Substitutions in a Minibinder Against Antitoxin HicB

The starting design was a 69-residue minibinder that laid two helices against the antitoxin HicB from Actinomycetes, possibly represented here by a single domain.

Target sequence: MTTINVTASRWSGGWELEISPTDHTQVRHLSNARQQVIDYLDTMYDDVDHTGWTINIIPDIGELAESLTQARAATEAAAKAQEQAAAQTRATVRSLLDAGYTQADTAALMGVSRARISQLAKA

Starting binder: VSEEERPRISPERLERILRAGRSLVEDLRNGEEVSPDFRARVKRFYRSLLGYDLSEEDRAEIRRLIEAI

All structures and effects described here are model predictions, untested by experiment. Target residues are always labelled as such; all others belong to the binder.

On helix 1, R13 and R16 formed salt bridges with target D42 and D39, while E26 and D27 paired with target R28. L24, V34 and F38 gathered around target W11, on a strand. From helix 2, F45 rested against a helical patch made of target Y40, T43 and M44.

1. For R16->L + S23->E + Y52->L, predicted binding was far lower than for the starting design, which remained the running best. The substitutions removed the charge that paired with target D39 and the tyrosine that hydrogen-bonded to the backbone of target T43. The variant could not be placed reliably, and no single substitution could be blamed.

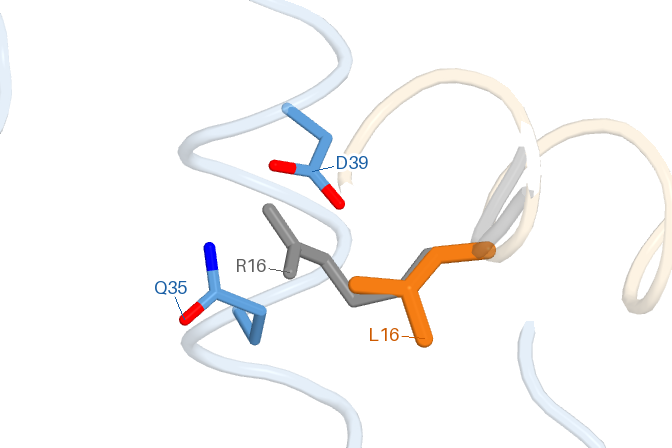
R16->L overlaid on the earlier pose, with the old side chain gray, the new one orange, and target Q35 and D39 blue. Throughout, dashed lines are the polar contacts of just the one model drawn; the description keeps to bonds found in a majority of the models.

2. Applied to the starting design, R13->M + R16->A + R41->Y was predicted to be highly detrimental to binding. R13 and R16 had paired with acidic side chains, and R41 had hydrogen-bonded to the backbone of target P21. No dependable pose emerged, plausibly because neutral replacements could not sustain the salt bridges.

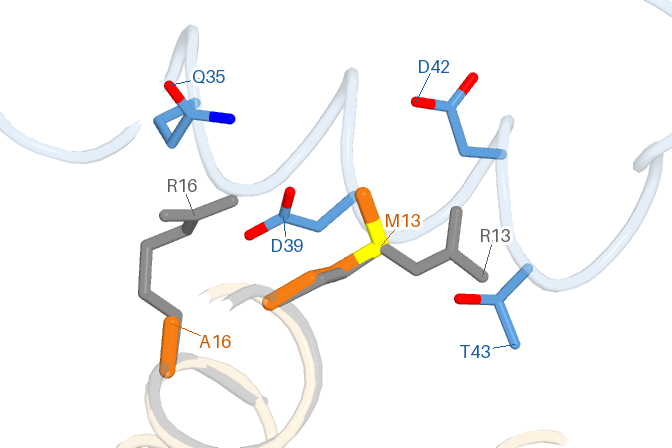
R13->M and R16->A on the earlier pose, with target Q35, D39, D42 and T43.

3. Modelling S23->F gave greatly improved binding. Serine had offered a backbone hydrogen bond with target R28, whereas phenylalanine lay against target W11, Q26, V27 and R28. The broad ring probably covered surface that serine had left exposed. Nearby, D27 gained a hydrogen bond to target W11. This variant became the running best.

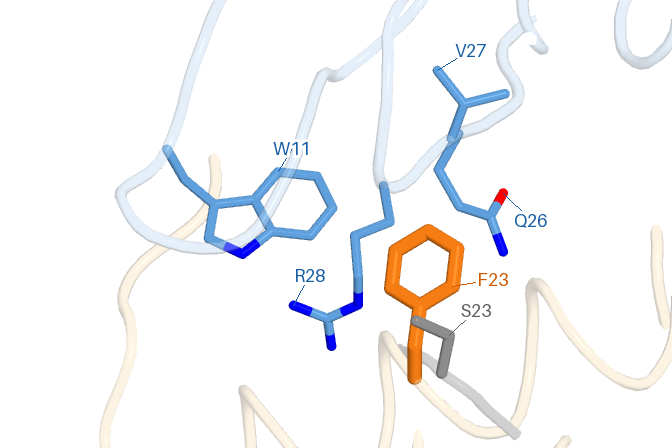
S23->F among target W11, Q26, V27 and R28.

4. When the binder carried F45->N, its expected affinity fell sharply. Phenylalanine had contacted target Y40, T43 and M44; with asparagine, the binder had no clear placement. A small polar amide was probably a poor partner for this largely nonpolar patch.

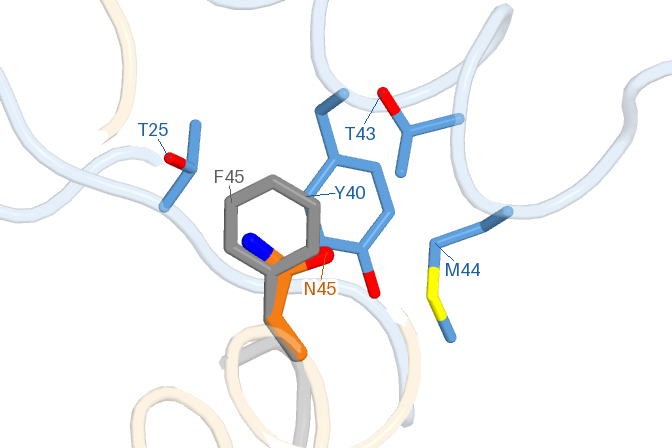
F45->N on the earlier pose, with target T25, Y40, T43 and M44.

5. The E3->A + P7->K + F45->L variant was predicted to perform better than the running best. Leucine kept the contacts with target Y40, T43 and M44, so an aromatic ring was not required there. K7 settled against target D46, which proline had only grazed, perhaps helped by their opposite charges. Position 3 made no lasting contact in either form. The gain could not be assigned to one substitution, and all three were carried forward alongside F23.

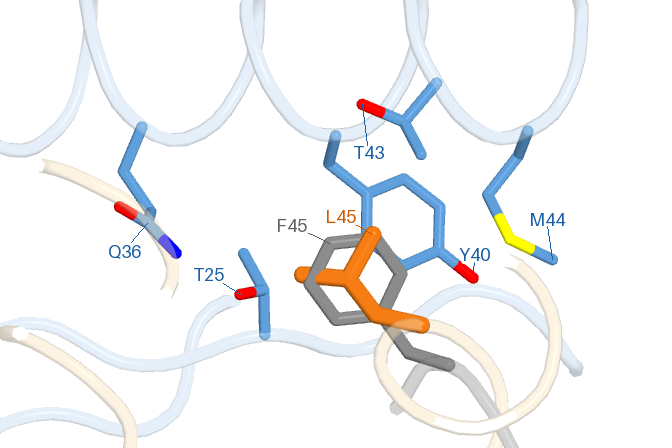
F45->L with target T25, Q36, Y40, T43 and M44.

6. For D37->P, computed binding was much lower, and the pose became uncertain. D37, in helix 2, had made no consistent contact with the target, so the contacts did not explain the result.

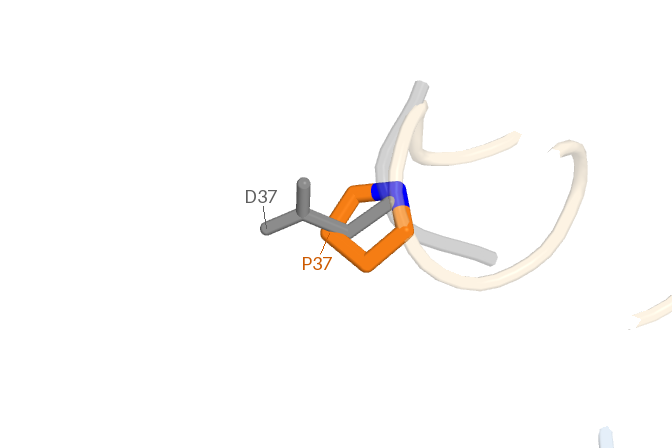
D37->P on the earlier pose, with no target residue near enough to draw.

7. Applied to the running best, L24->E + V34->F + L45->Y was predicted to be severely detrimental. L24 and V34 had both touched target W11, and L45 had met the helical patch. Added charge or bulk at these nonpolar contacts may have disturbed the fit, but no trustworthy pose was available to show how.

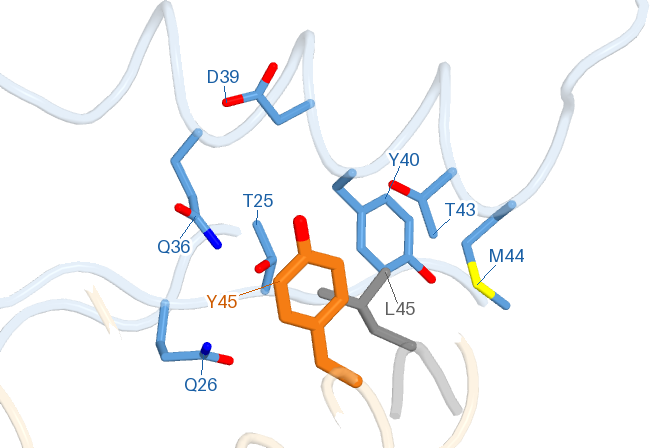
L45->Y near target Q36, D39, Y40, T43 and M44.

8. The model indicated greatly impaired binding for K7->M + I9->V + L45->I. The binder adopted a different pose: position 7 moved from target D46 to target W11, and position 9 lost its marginal contact with target T43. I45 met target D39 and Y40, leaving target T43 and M44. Isoleucine branches closer to the backbone than leucine and may have fitted differently, although its effect was not isolated.

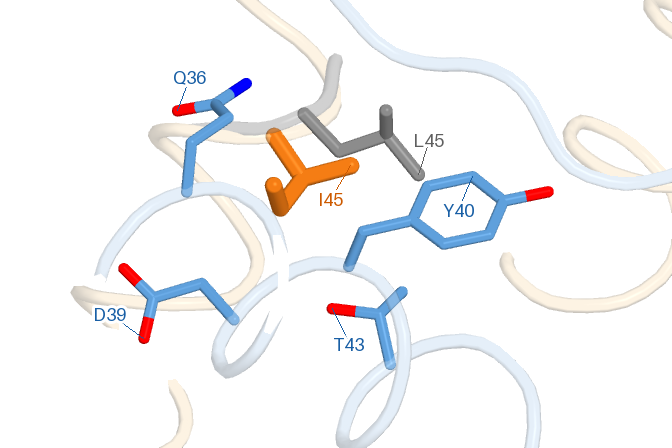
L45->I, with the old binder overlaid on the new pose, beside target Q36, D39, Y40 and T43.

9. With S48->D in the binder, predicted affinity dropped steeply. Serine had sat against target M44, and the aspartate variant found no convincing pose. Burying a carboxylate beside methionine would cost hydration without supplying a countercharge, a likely reason for the loss.

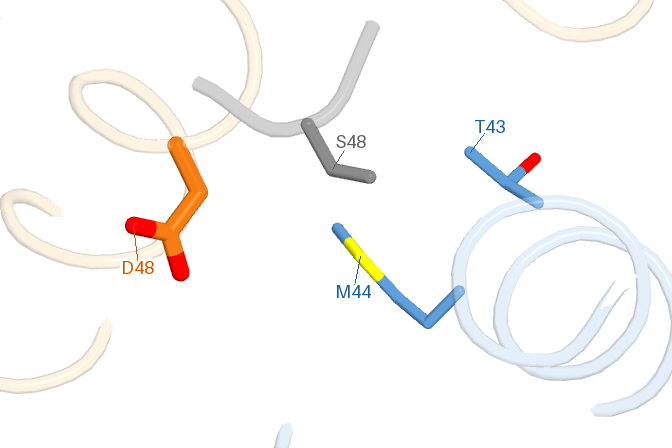
S48->D beside target T43 and M44.

10. The I17->L variant performed on par with the running best in the model and was not retained. Both side chains leaned from helix 1 onto target D39, suggesting that this contact tolerated a change in branching at constant size.

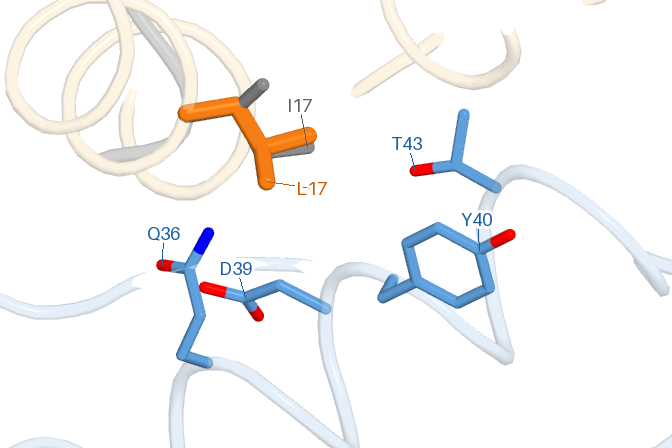
I17->L with target Q36, D39, Y40 and T43.

11. For F38->H, predicted binding was roughly steady. Phenylalanine had touched target W11, E16 and T25. Histidine gave up the tryptophan contact but hydrogen-bonded to target H24 and the backbone of target T25. The polar gains apparently offset the lost packing, and the running best kept F38.

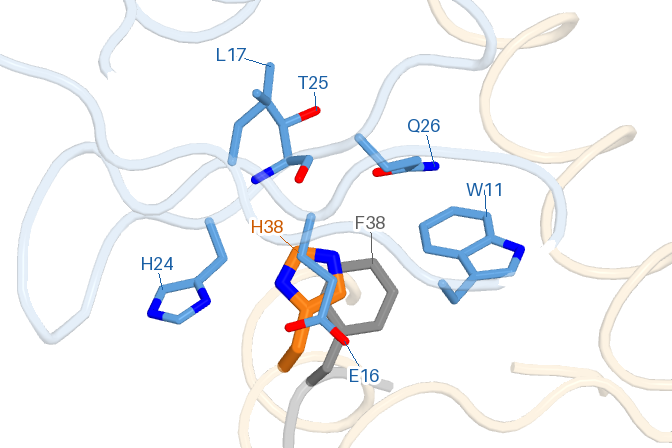
F38->H among target W11, E16, H24, T25 and Q26.

12. In combination, I17->L + D37->P + F38->H was predicted to be about neutral for binding and was not adopted. L17 stayed on target D39, H38 hydrogen-bonded to target E16, and P37 made no regular contact. The proline that had been so costly alone was thus tolerated here, for reasons the contacts did not reveal. Effects of single substitutions did not simply add.

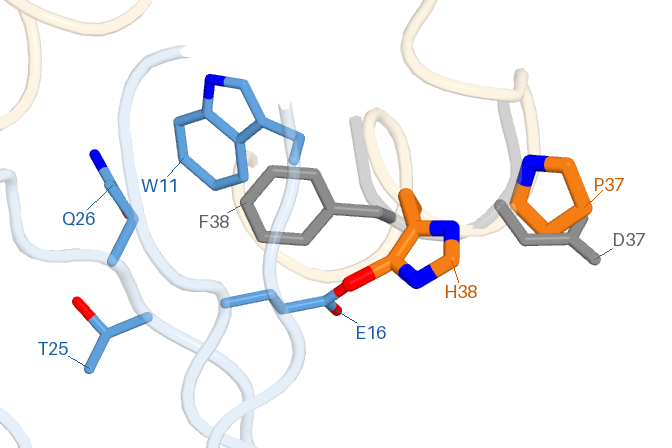
F38->H and D37->P with target W11, E16, T25 and Q26.

13. Modelling I9->M + L24->E + Y52->F gave strongly impaired binding. E24 hydrogen-bonded to target Q26, but it lost leucine's contact with target W11 and brought a negative charge close to target E16. F52 still touched target T43 but lacked the hydroxyl to bond with its backbone, while position 9 remained peripheral. F23 also lost contact with target W11. Charge repulsion and weakened packing could both have contributed.

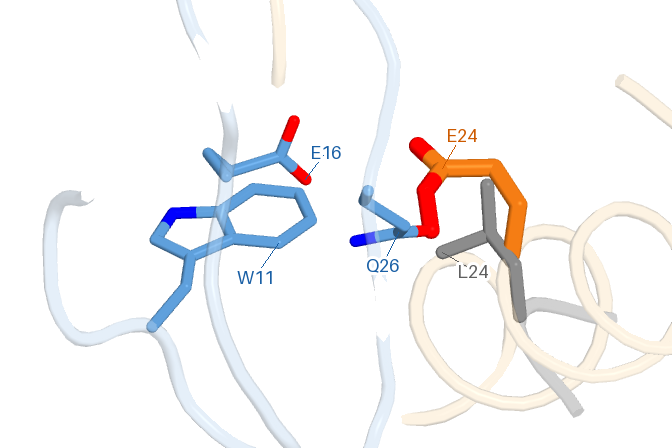
L24->E beside target W11, E16 and Q26.

14. When the binder carried I17->F + E26->Q + L45->M, its computed affinity fell. F17 extended beyond target D39 to target Q36, Y40 and T43, but M45 retained only target Y40, and position 26 lost a faint contact with target R28. Broader contact from helix 1 may not have compensated for poorer packing from helix 2.

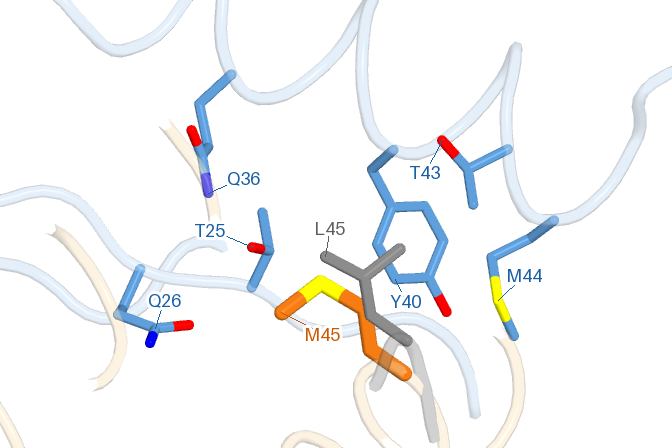
L45->M with target T25, Q36, Y40, T43 and M44.

15. The G21->S + D27->Q + F38->L variant was predicted to perform far worse than the running best. G21 had only brushed target Q26, D27 had linked target W11 and R28, and F38 had lain across the target strands. Glutamine could not preserve the salt bridge to target R28, which offered one possible explanation, but the variant's placement was unresolved.

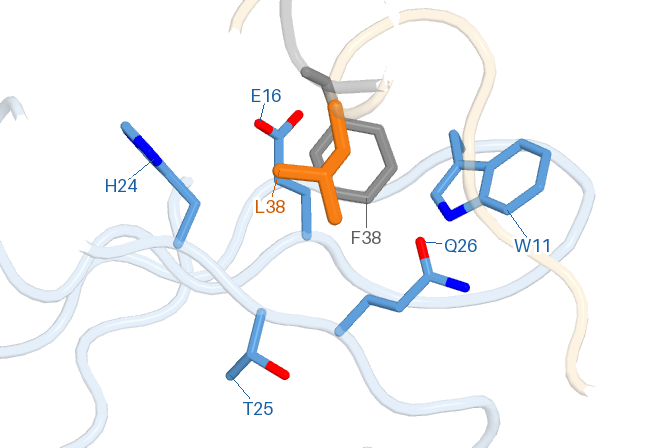
F38->L among target W11, E16, H24, T25 and Q26.

16. For F23->W + D27->E + R41->A, modelled binding was far lower, with no reliable pose. F23 and D27 had both engaged target W11 and R28, so enlarging them together may have crowded that site despite the similar chemistry. Alanine also removed most of the side chain that had rested on target H24.

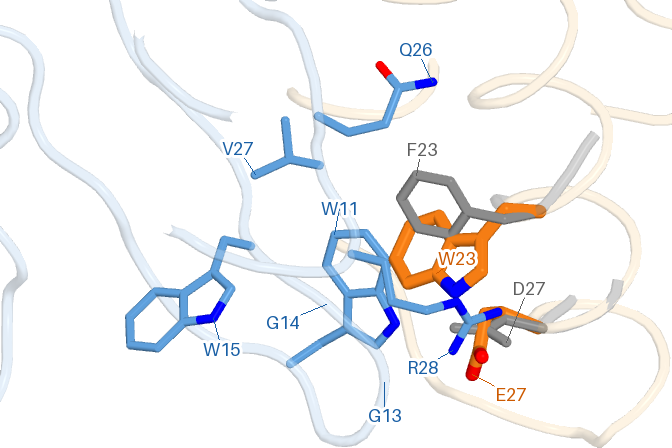
F23->W and D27->E on the earlier pose, near target W11, Q26, V27 and R28.

17. Applied alone, R16->L was predicted to be highly detrimental to binding. Arginine had lain against target Q35 and paired with target D39; with leucine, the binder could not be positioned with confidence. This isolated a substitution from variant 1 and suggested that nonpolar packing could not replace arginine's charge and reach.

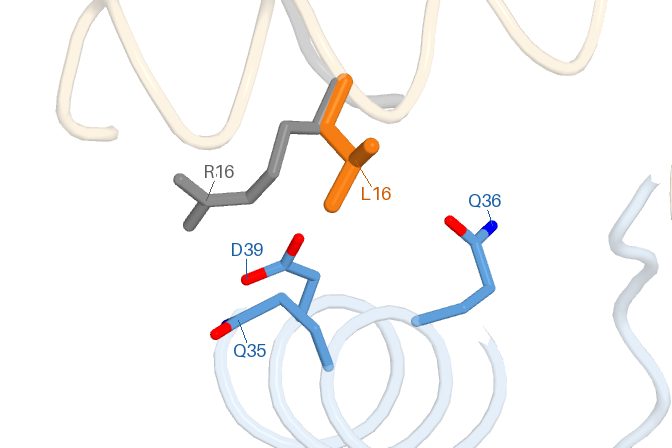
R16->L on the earlier pose, with target Q35, Q36 and D39.

18. The prediction for A20->I was severely impaired binding. Alanine had sat against target Q26, close enough for a backbone hydrogen bond. The variant had no well-defined pose, probably because a bulky, branched side chain prevented that close approach.

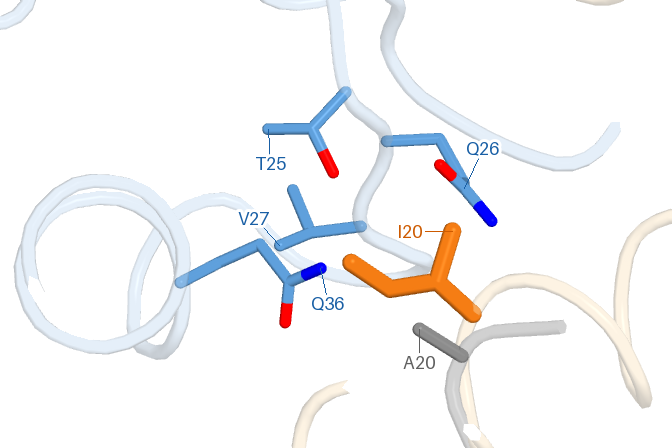
A20->I on the earlier pose, with target T25, Q26, V27 and Q36.

The best design overall was variant 5, which carried E3->A + P7->K + S23->F + F45->L and was predicted to bind far better than the starting design.

Final binder: VSAEERKRISPERLERILRAGRFLVEDLRNGEEVSPDFRARVKRLYRSLLGYDLSEEDRAEIRRLIEAI

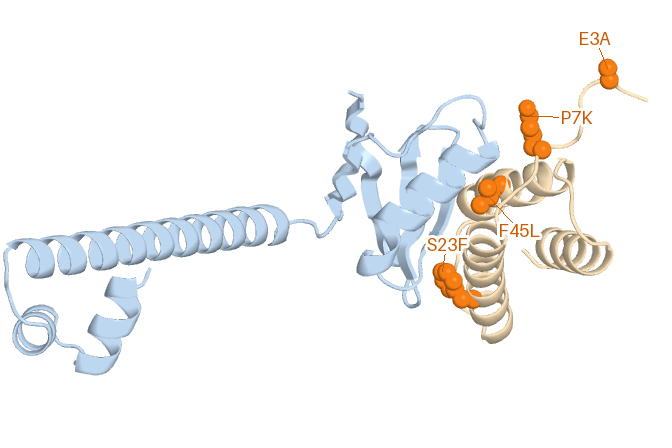
The final complex, with the target pale blue, the binder pale orange, and side chains that differ from the start as orange spheres.

Against this target, the predictions favored two nonpolar contact regions supported by complementary charges. Around target W11 and Q26, they favored phenylalanine at position 23, the only substitution shown to help by itself, accompanied by L24 and V34. Position 38 accepted phenylalanine or histidine. Against target Y40, T43 and M44, position 45 was suited by leucine or phenylalanine. The supporting salt bridges ran from R16 to target D39, R13 to target D42 and D27 to target R28, although only R16 was varied alone. Y52 added a hydrogen bond to the backbone of target T43, and position 17 accepted isoleucine or leucine.

The predictions also favored keeping position 20 small and position 48 small and uncharged. They disfavored replacing R16 with a nonpolar residue, placing a small polar group at position 45 and, on evidence from combined substitutions only, putting an acid at position 24 near target E16.